# Fitting an antibody Fv to a YciI family protein

A surface that mixes charges, exposed backbone and small greasy patches is an awkward thing to bind. Polar groups give up water when they are buried and need new partners in return, while nonpolar groups need a close fit. The site considered here, on a YciI family protein from an unclassified Luteococcus, poses this problem across glycine-rich loops and neighbouring helices dotted with acidic side chains.

The target sequence, which may be one domain of the protein: MSKTYLLQYTYGDGDRMVVLEEHKAYMRELVERRVNVVAGAYGPDETPGAVFVLRAGSPDEVAALSDADPFHSGGFVAERWITEFIPMSGELVEQVKG

The starting antibody Fv: VH: QVQLVQSGAEVKKPGASVKVSCKASGYDFTRSLTHWVRQAPGQGLEWMGRIDLYNGATKYAPRLQDRVTMTRDTSTSTVYMELSSLRSEDTAVYYCASHHKIGPYWGQGTTVTVSS VL: DVVMTQSPLSLPVTLGQPASISCKSSQSLVNSDGYTSLNWFQQRPGQSPRRLIYQVSKRSPGVPDRFSGSGSGTDFTLKISRVEAEDVGVYYCLQYYGFLSLFGQGTRLEIK

Structure prediction before any mutation:
């Protein structure tokens, strides 16, 4: 049974833009697989980072998806968090459910 | 703590191949991206390509893509760069540089001399 | 083809005086997110390069604040507010765009 997770990154001092195109291609692949629901970067005045709303069966599956992300596999992610997310209200709740 | 140690100097004839190694220590080898950069005598830096050490995926500079191969051996934490069909203009110092969370670390350089 | 061009190629400077190095791209390399991945590296004589500045203006850990970076679009500048003897070396700009890494040709900074 598929669930919804938040995957959150903070970025380190590496210049992750060196793999930006690979990261974008990977994220598009995950959209096609119905895994990547929505993803975004934190705003320019925030600590550099991102959040990804992903469909997966377990936290271990989310970790594996993140491990294959060029931003993470290339060593540019300083910290990450994986948290099950239970969509409860909002305009897009049905689209976000697992 | 973090170190990149490269193999020793090489002298080669035109037409031969060279394989330079870059051994990493002090970090999780498979969560890094390694670049190779070379510098001919008296010249600037030239990017040769990179390898993602998690999955082995490579990207090469278009000028070198027909002659360069990058690989890794996760069991020995070592990255390799092989350049084939050597020419005199390939005489250079070859550097590995690795990203791991906190910015790039550079090897000490490997001098490759191509002479007849 | 995208070319990164540095000027000047040779920069003699008196100790304690400012220095300024330009890096220009033949095309704008601002990626779709509005970020520009412009780096500055220093190579002291006989040493491996080290990164000074990333993302146009962010100093790497341990880099003195007399080094600063600025610019946008196609024009970027590295400034040294007061040159010290240890600053002798060659300075390179580098920009990532797509999978390519684009080095400038280098600026040799010398005392005197």
């Amino acid at each position: 049974m598929s669930k919804t997770y938040l995957l959150q990154y903070t970025y380190g001092d590496g210049d992750r833009m060196v793999v930006l195109e690979e990261h974008k291609a990977y994220m598009r692949e995950l959209v096609e697989r119905r895994v990547n629901v929505v993803a975004g970067a934190y705003g320019p005045d925030e600590t550099p980072g991102a959040v990804f709303v992903l469909r997966a069966g377990s936290p271990d599956e989310v970790a594996a998806l993140s491990d294959a992300d060029p931003f993470h596999s290339g060593g540019f992610v300083a910290e990450r968090w994986i948290t099950e997310f239970i969509p409860m209200s909002g305009e897009l709740v049905e689209q976000v459910k697992g | 703590q973090v170190q990149l140690v490269q193999s020793g100097a090489e002298v080669k004839k035109p037409g031969a191949s060279v394989k330079v190694s870059c051994k990493a220590s002090g970090y999780d080898f498979t969560r890094s991206l390694t670049h190779w950069v070379r510098q001919a005598p008296g010249q600037g830096l030239e990017w040769m390509g990179r390898i993602d050490l998690y999955n082995g995926a490579t990207k090469y500079a278009p000028r070198l893509q027909d002659r360069v191969t990058m690989t890794r051996d996760t069991s020995t934490s070592t990255v390799y760069m092989e350049l084939s069909s050597l020419r005199s203009e390939d005489t250079a110092v070859y550097y590995c540089a690795s990203h791991h969370k906190i910015g790039p670390y550079w090897g000490q350089g490997t001098t490759v001399t191509v002479s007849s | 083809d995208v070319v990164m061009t540095q000027s000047p190629l040779s920069l003699p400077v008196t100790l304690g005086q400012p220095a300024s190095i330009s890096c220009k791209s033949s095309q704008s390399l601002v990626n779709s997110d509005g970020y520009t991945s412009l780096n500055w590296f220093q190579q002291r004589p006989g040493q491996s390069p080290r990164r000074l500045i990333y993302q146009v203006s962010k100093r790497s850990p341990g880099v003195p604040d007399r080094f600063s970076g600025s610019g946008s679009g196609t024009d970027f500048t590295l400034k040294i507010s007061r040159v010290e003897a240890e600053d002798v070396g060659v300075y390179y700009c580098l920009q990532y765009y797509g999978f390519l890494s684009l080095f400038g040709q280098g600026t040799r900074l010398e005392i005197k």

All structures and effects on binding described here come from prediction, and none from a laboratory test. Binder residues carry H: for the heavy chain or L: for the light chain, and residues without a prefix belong to the target. Numbering runs sequentially along each chain, without an antibody numbering scheme. Each design is built on, and compared with, the best so far, called the working design.

## 1. H:p.Ala57Lys

Bearing the H:p.Ala57Lys substitution, the binder is predicted to bind the target with about the same strength. Neither alanine nor lysine makes steady contact from this CDR-H2 position, so the added charge apparently finds no partner. The starting Fv remains the working design.

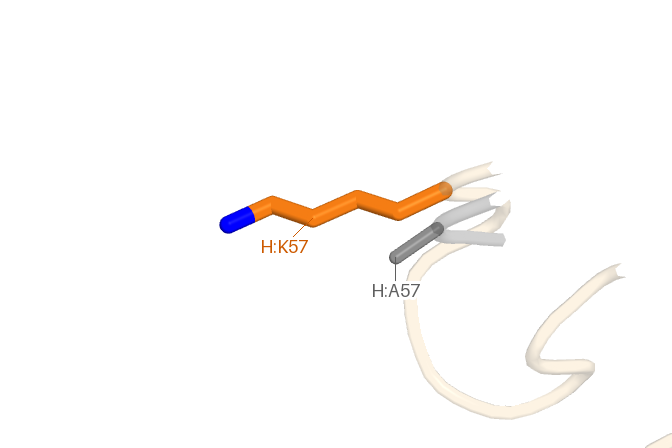
H:p.Ala57Lys, with the old side chain gray and the new one orange; target residues, blue in these close-ups, are too distant to appear here. Dashes in these pictures mark polar contacts in a single prediction; only those that persist from model to model count as bonds in the text.

## 2. Edits at H:33, H:54, H:99 and L:31

When you put H:p.Leu33Ile, H:p.Tyr54Lys, H:p.His99Glu and L:p.Asn31Asp into the binder, predicted affinity roughly holds.

H:Ile33 still packs against Phe76 but lacks the leucine's contact with Val19 and its backbone hydrogen bond to Gly74. H:Lys54 touches Ser73 alone, where tyrosine also covers Asp67 and Ala68. In exchange, H:Glu99 hydrogen-bonds to the Asp15 backbone, and L:Asp31 forms a salt bridge with Lys24, though uncomfortably near Glu21. Gains and losses may cancel, and no edit is kept.

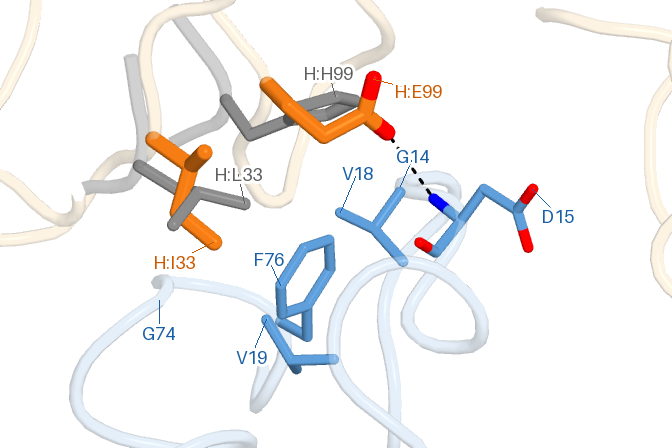
H:p.Leu33Ile and H:p.His99Glu near target Gly14, Asp15, Val18, Val19, Gly74 and Phe76.

## 3. Edits at L:35 and L:54

With L:p.Tyr35Met and L:p.Tyr54Ser in place, the binder underperforms the working design in prediction. Before the change, L:Tyr35 in CDR-L1 only grazes Arg16, while the framework residue L:Tyr54 lies against Asp13 and hydrogen-bonds to it. The variant cannot be placed reliably on the target, so there are no new contacts to interpret and neither edit can be singled out. Both are dropped.

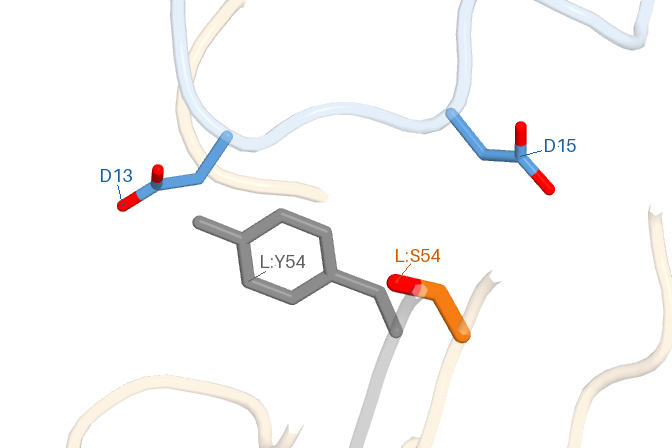
L:p.Tyr54Ser beside target Asp13 and Asp15.

## 4. H:p.Asp52Leu

The binder with H:p.Asp52Leu should bind the target more avidly than the working design. The CDR-H2 aspartate hydrogen-bonds to Ser73, whereas leucine just brushes Pro70, Ser73 and Gly74. Nearby, H:Arg31 trades its salt bridge with Asp67 for hydrogen bonds to the backbone of Gly75 and Val77.

Why might giving up a hydrogen bond help? Stripping water from a carboxylate is costly, and one bond to a serine may not repay it. Leucine plausibly sits beside the proline more cheaply. This single edit enters the working design.

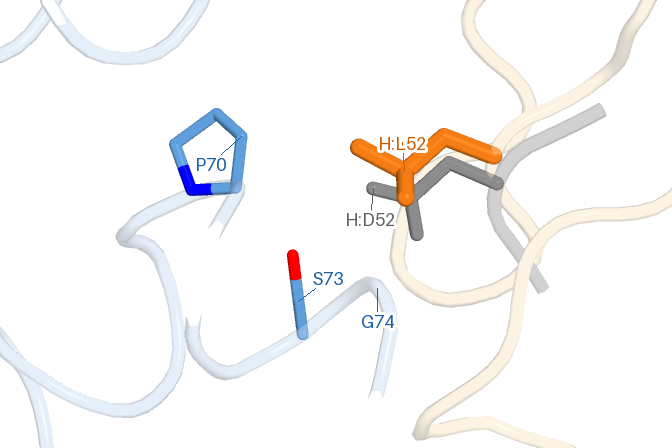
H:p.Asp52Leu next to target Pro70, Ser73 and Gly74.

## 5. Edits at H:31, H:101, H:104 and L:33

For the variant combining H:p.Arg31Asp, H:p.Lys101Glu, H:p.Pro104Leu and L:p.Asp33Glu, binding probably deteriorates sharply. No dependable pose emerges.

In the working design, H:Arg31 hydrogen-bonds to the backbone of His72, Gly75 and Val77, and H:Lys101 pairs its own backbone with Asp13, Gly14 and Gly75. H:Pro104 has no steady contact, and L:Asp33 only skims Leu20 and Lys24. Reversing two positive charges against an acidic surface could be costly, but these simultaneous edits cannot be separated. The set is discarded.

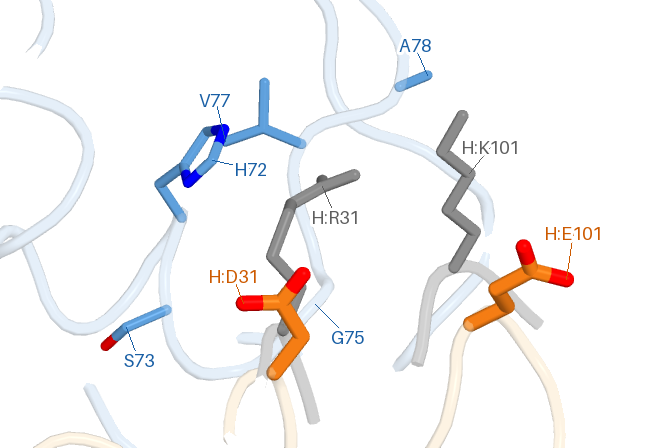
H:p.Lys101Glu and H:p.Arg31Asp with target His72, Ser73, Gly75, Val77 and Ala78.

## 6. H:p.Lys101Thr

Bearing H:p.Lys101Thr, the binder is expected to bind about as strongly as before. Threonine keeps the backbone bond to Gly75 and packs against Gly75 and Ala78. Its bonds to Asp13 and Gly14 go, but H:Gly103 picks up one to Asp13. This CDR-H3 position seems to work largely through its main chain, with little need for a positive charge. The working design is unchanged.

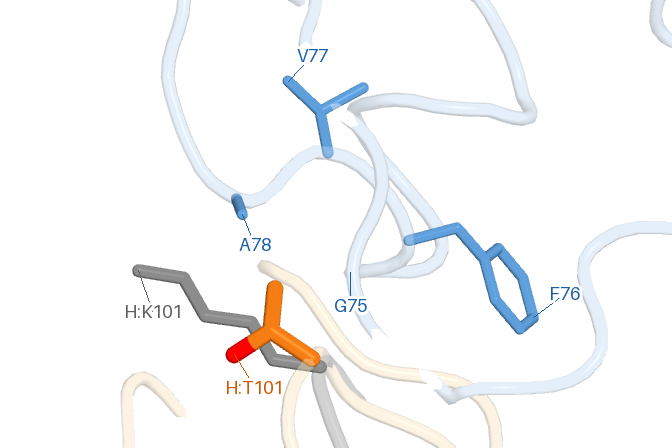
H:p.Lys101Thr against target Gly75, Phe76, Val77 and Ala78.

## 7. Edits at H:54, L:35 and L:54

When you put H:p.Tyr54Gln, L:p.Tyr35Trp and L:p.Tyr54Lys into the binder, computed affinity falls.

H:Gln54 hydrogen-bonds to Ser73 and the Asp67 backbone, but loses the ring's packing on Asp67 and Ala68. L:Trp35 rests on Met17 as the tyrosine does. L:Lys54 keeps a bond to the Asp13 backbone without packing on Asp13 or Asp15, and L:Arg51 gains a salt bridge to Asp13. The new polar contacts may not make up for the lost packing, and the edits are left behind.

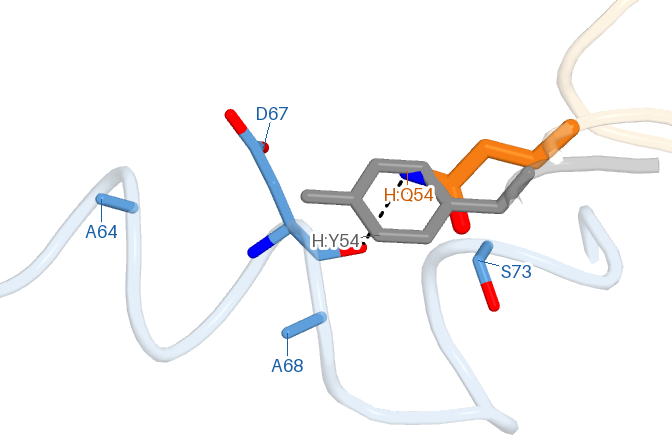
H:p.Tyr54Gln facing target Ala64, Asp67, Ala68 and Ser73.

## 8. Edits at H:52 and H:54

With H:p.Leu52Val and H:p.Tyr54Lys in place, the modelled binder falls short of the working design. Both new side chains pack only on Ser73, leaving Asp67 and Ala68 without the tyrosine's cover. Backbone bonds from H:Arg31 to Gly75 and from H:Lys101 to Gly14 also disappear.

A flat ring may suit this helix better than a flexible chain. However, the same lysine appears in design 2 with no net loss, so the valine or the context may matter too. Neither edit is kept.

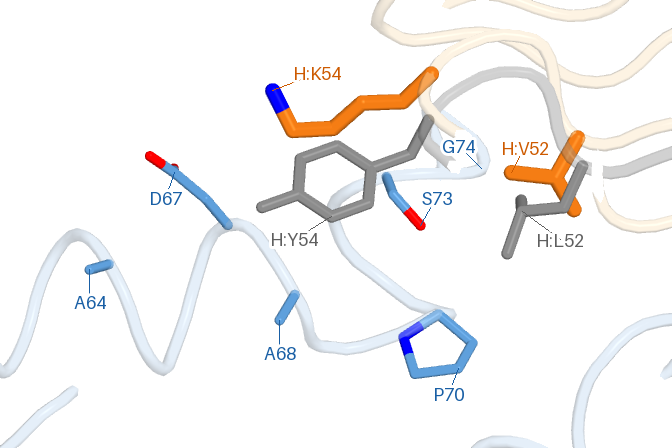
H:p.Tyr54Lys and H:p.Leu52Val near target Asp67, Ala68, Pro70, Ser73 and Gly74.

## 9. Edits at H:31, H:35 and H:52

The binder with H:p.Arg31Ser, H:p.His35Phe and H:p.Leu52His should bind less avidly than the working design. H:Ser31 retains the main-chain bond to Gly75 but loses the arginine's contacts with His72 and Val77. H:Phe35 gives up a faint touch on Val18, H:His52 packs on Pro70, and H:His99 slips off Phe76. The shortened reach at H:31 is a plausible cause, though not an isolated one. The working design stands.

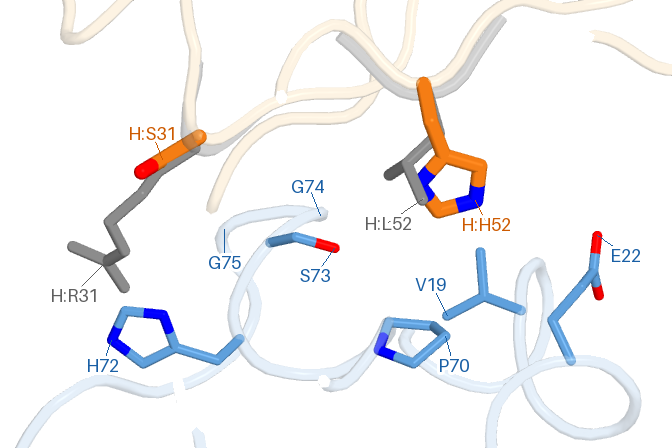
H:p.Arg31Ser and H:p.Leu52His around target Pro70, His72, Ser73, Gly74 and Gly75.

## 10. Edits at H:101, L:33 and L:35

For the variant carrying H:p.Lys101Glu, L:p.Asp33Glu and L:p.Tyr35Arg, binding probably improves.

CDR-L1 engages a new patch. L:Glu33, one methylene longer than aspartate, forms a salt bridge with Arg16 and packs on Ala41. L:Arg35 leaves the tyrosine's spot on Met17 to lie along Pro44 and Pro48, hydrogen-bonding to the backbone of Gly43 and Glu46. Arginine is well suited to exposed carbonyls, and the neighbouring glutamate may offset its closeness to Arg16. H:Glu101 keeps the backbone bond to Gly75.

Both glutamates also occur in design 5, so neither is harmful in every setting. All three edits join the working design.

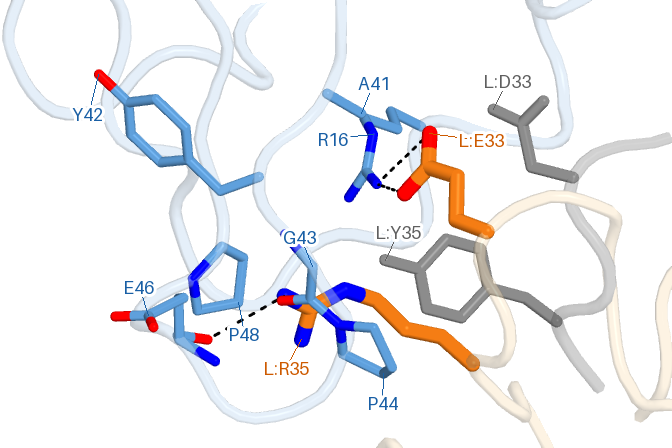
L:p.Tyr35Arg and L:p.Asp33Glu with target Arg16, Ala41, Gly43, Pro44, Glu46 and Pro48, the old binder overlaid on the new pose.

## 11. Edits at H:30, H:102 and L:37

Bearing H:p.Thr30Val, H:p.Ile102Leu and L:p.Ser37Asp, the binder is predicted to bind far less strongly. The heavy-chain changes are peripheral: H:30 grazes Ser73 either way, and H:102 loses a slight touch on Asp13. L:Ser37, however, hydrogen-bonds to Asp15, and aspartate replaces that bond with a like charge close by, while packing on Met17. Repulsion between the carboxylates is the likeliest explanation. None of the edits is retained.

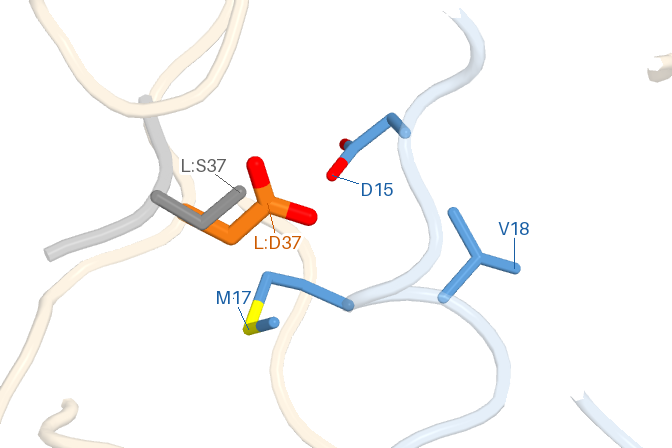
L:p.Ser37Asp beside target Asp15, Met17 and Val18, the old binder overlaid on the new pose.

## 12. Edits at H:31, H:103 and L:37

When you put H:p.Arg31Leu, H:p.Gly103Leu and L:p.Ser37Ile into the binder, predicted affinity falls steeply, and the complex has no trustworthy pose. Leucine cannot reproduce the arginine's side-chain hydrogen bonds around His72, and isoleucine has no hydroxyl to offer Asp15. Extra bulk at H:103, where glycine skims Asp13, could also strain the loop. Any of these might contribute, and all are set aside.

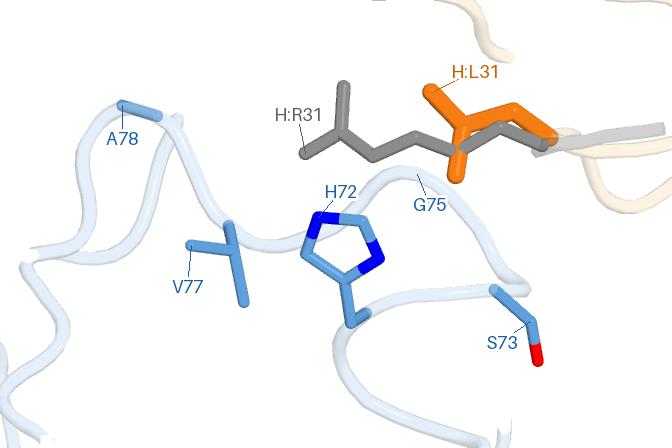
H:p.Arg31Leu near target His72, Ser73, Gly75, Val77 and Ala78.

## 13. Edits at H:99, H:100, H:104 and L:54

With H:p.His99Gln, H:p.His100Arg, H:p.Pro104Leu and L:p.Tyr54Thr in place, the binder is computed to outperform the working design.

H:Gln99 preserves the packing on Gly14 and Phe76 and adds a hydrogen bond to Asp13. H:Arg100 only brushes Asp13 and Gly75, H:Leu104 makes no steady contact, and L:Thr54 touches Asp13 more lightly than tyrosine. Around them, H:Glu101 gains packing on Ala78, H:Ile102 meets Gly12, and H:Leu33 regains its backbone bond to Gly74. H:Arg31 lets go of the target backbone and pairs with Asp67 again.

CDR-H3 may be settling better against the glycine-rich loops, although no single edit earns the credit. All four are carried forward.

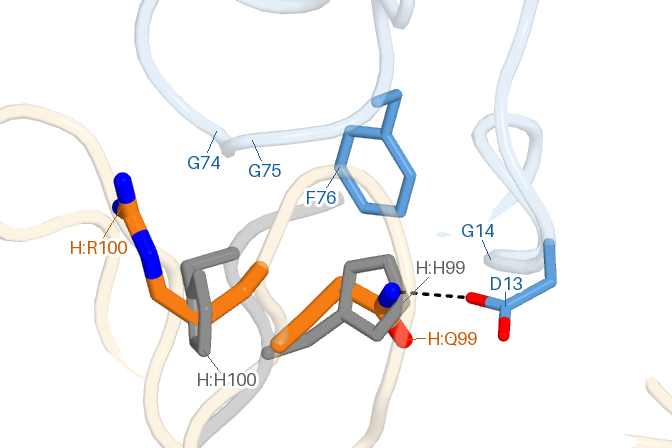
H:p.His99Gln and H:p.His100Arg among target Asp13, Gly14, Gly74, Gly75 and Phe76.

## 14. Edits at H:31 and L:101

The binder with H:p.Arg31Gln and L:p.Ser101Asp should bind less avidly than the working design. Glutamine hydrogen-bonds to His72 and packs on Ser73, but being neutral it cannot replace the salt bridge to Asp67. In CDR-L3, L:Asp101 loses the serine's light touch on Val18. Both edits make the binder more negative, which may suit this acidic site poorly, and both are dropped.

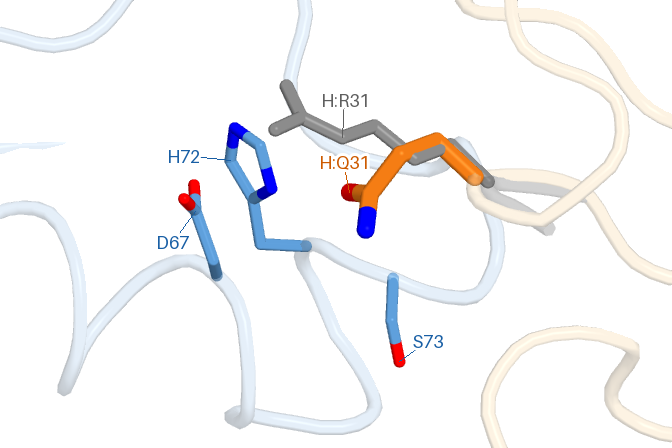
H:p.Arg31Gln with target Asp67, His72 and Ser73.

## 15. Edits at H:33 and H:102

For the H:p.Leu33Thr and H:p.Ile102Pro variant, binding probably improves. H:Thr33 keeps the packing on Gly74 and Phe76 and the main-chain bond to Gly74, and adds a further hydrogen bond to that glycine's backbone. Its hydroxyl offers something that leucine and isoleucine lack.

H:Pro102 loses contact with Gly12, which H:Glu101 takes over, and H:Gln99 switches from Asp13 to the Gly75 backbone. Proline may help by stiffening CDR-H3, but the two edits are not tested apart. Both enter the working design.

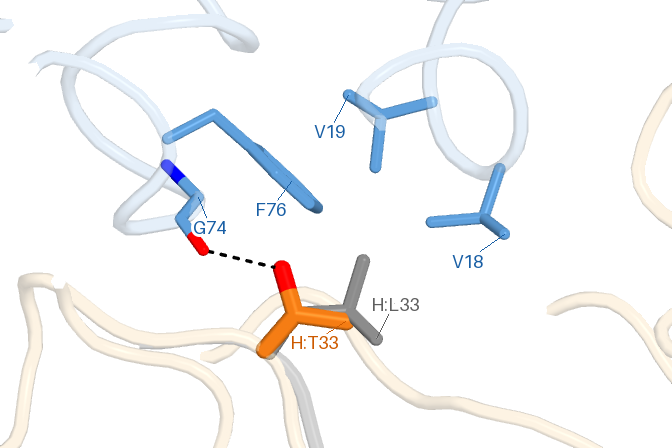
H:p.Leu33Thr beside target Val18, Val19, Gly74 and Phe76.

## 16. Edits at H:30 and L:31

Bearing H:p.Thr30Ile and L:p.Asn31Tyr, the binder is expected to bind less strongly. H:Ile30 grazes Ser73 just as threonine does, and L:Tyr31 packs on Met17, which asparagine hardly reaches. These contacts do not explain the decline. Neither edit is kept.

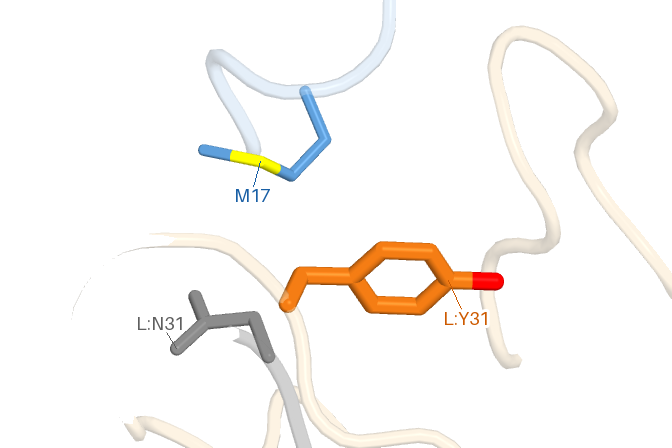
L:p.Asn31Tyr next to target Met17.

## What the target asks of a binder

The best overall is design 15, which accumulates the edits of designs 4, 10, 13 and 15. Its modelled interface is confident, and it is predicted to bind far better than the starting Fv.

The final sequence: VH: QVQLVQSGAEVKKPGASVKVSCKASGYDFTRSTTHWVRQAPGQGLEWMGRILLYNGATKYAPRLQDRVTMTRDTSTSTVYMELSSLRSEDTAVYYCASQREPGLYWGQGTTVTVSS VL: DVVMTQSPLSLPVTLGQPASISCKSSQSLVNSEGRTSLNWFQQRPGQSPRRLITQVSKRSPGVPDRFSGSGSGTDFTLKISRVEAEDVGVYYCLQYYGFLSLFGQGTRLEIK

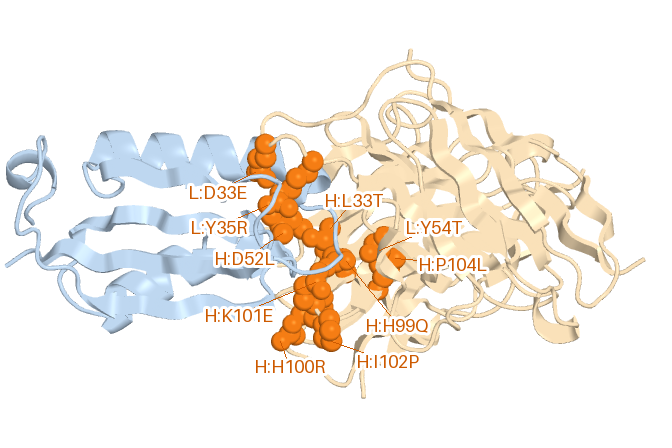
The final complex, with the target pale blue, the binder pale orange and side chains that differ from the start shown as orange spheres.

The predictions favor a heavy chain that satisfies the exposed backbone from Ser73 to Gly75, using the main chain of H:Ser32 and H:Glu101, a small hydroxyl residue at H:33 and an amide at H:99. The last two also pack on Phe76. Beside them, the favored choices are leucine at H:52 against Pro70 and tyrosine at H:54 across Asp67, Ala68 and Ser73. H:His35, L:Tyr96 and L:Phe99 gather around Val18, though the last two are never varied.

They also favor charges with specific partners. H:Arg31 pairs with Asp67, and the untested H:Arg50, H:Lys59 and L:Lys58 pair with Glu22, Glu21 and Asp13 respectively. In CDR-L1, the preferred arrangement is glutamate at L:33 for Arg16, arginine at L:35 for the Gly43 to Pro48 loop, and serine at L:37 for Asp15.

The predictions argue against a carboxylate at H:52 and, from combined edits only, against replacing H:Arg31, putting an acidic or bulky nonpolar residue at L:37, or making H:30 nonpolar. Removing the ring at H:54 brings no predicted gain in any design, and neither does adding a charge at H:57, where it has nothing to meet.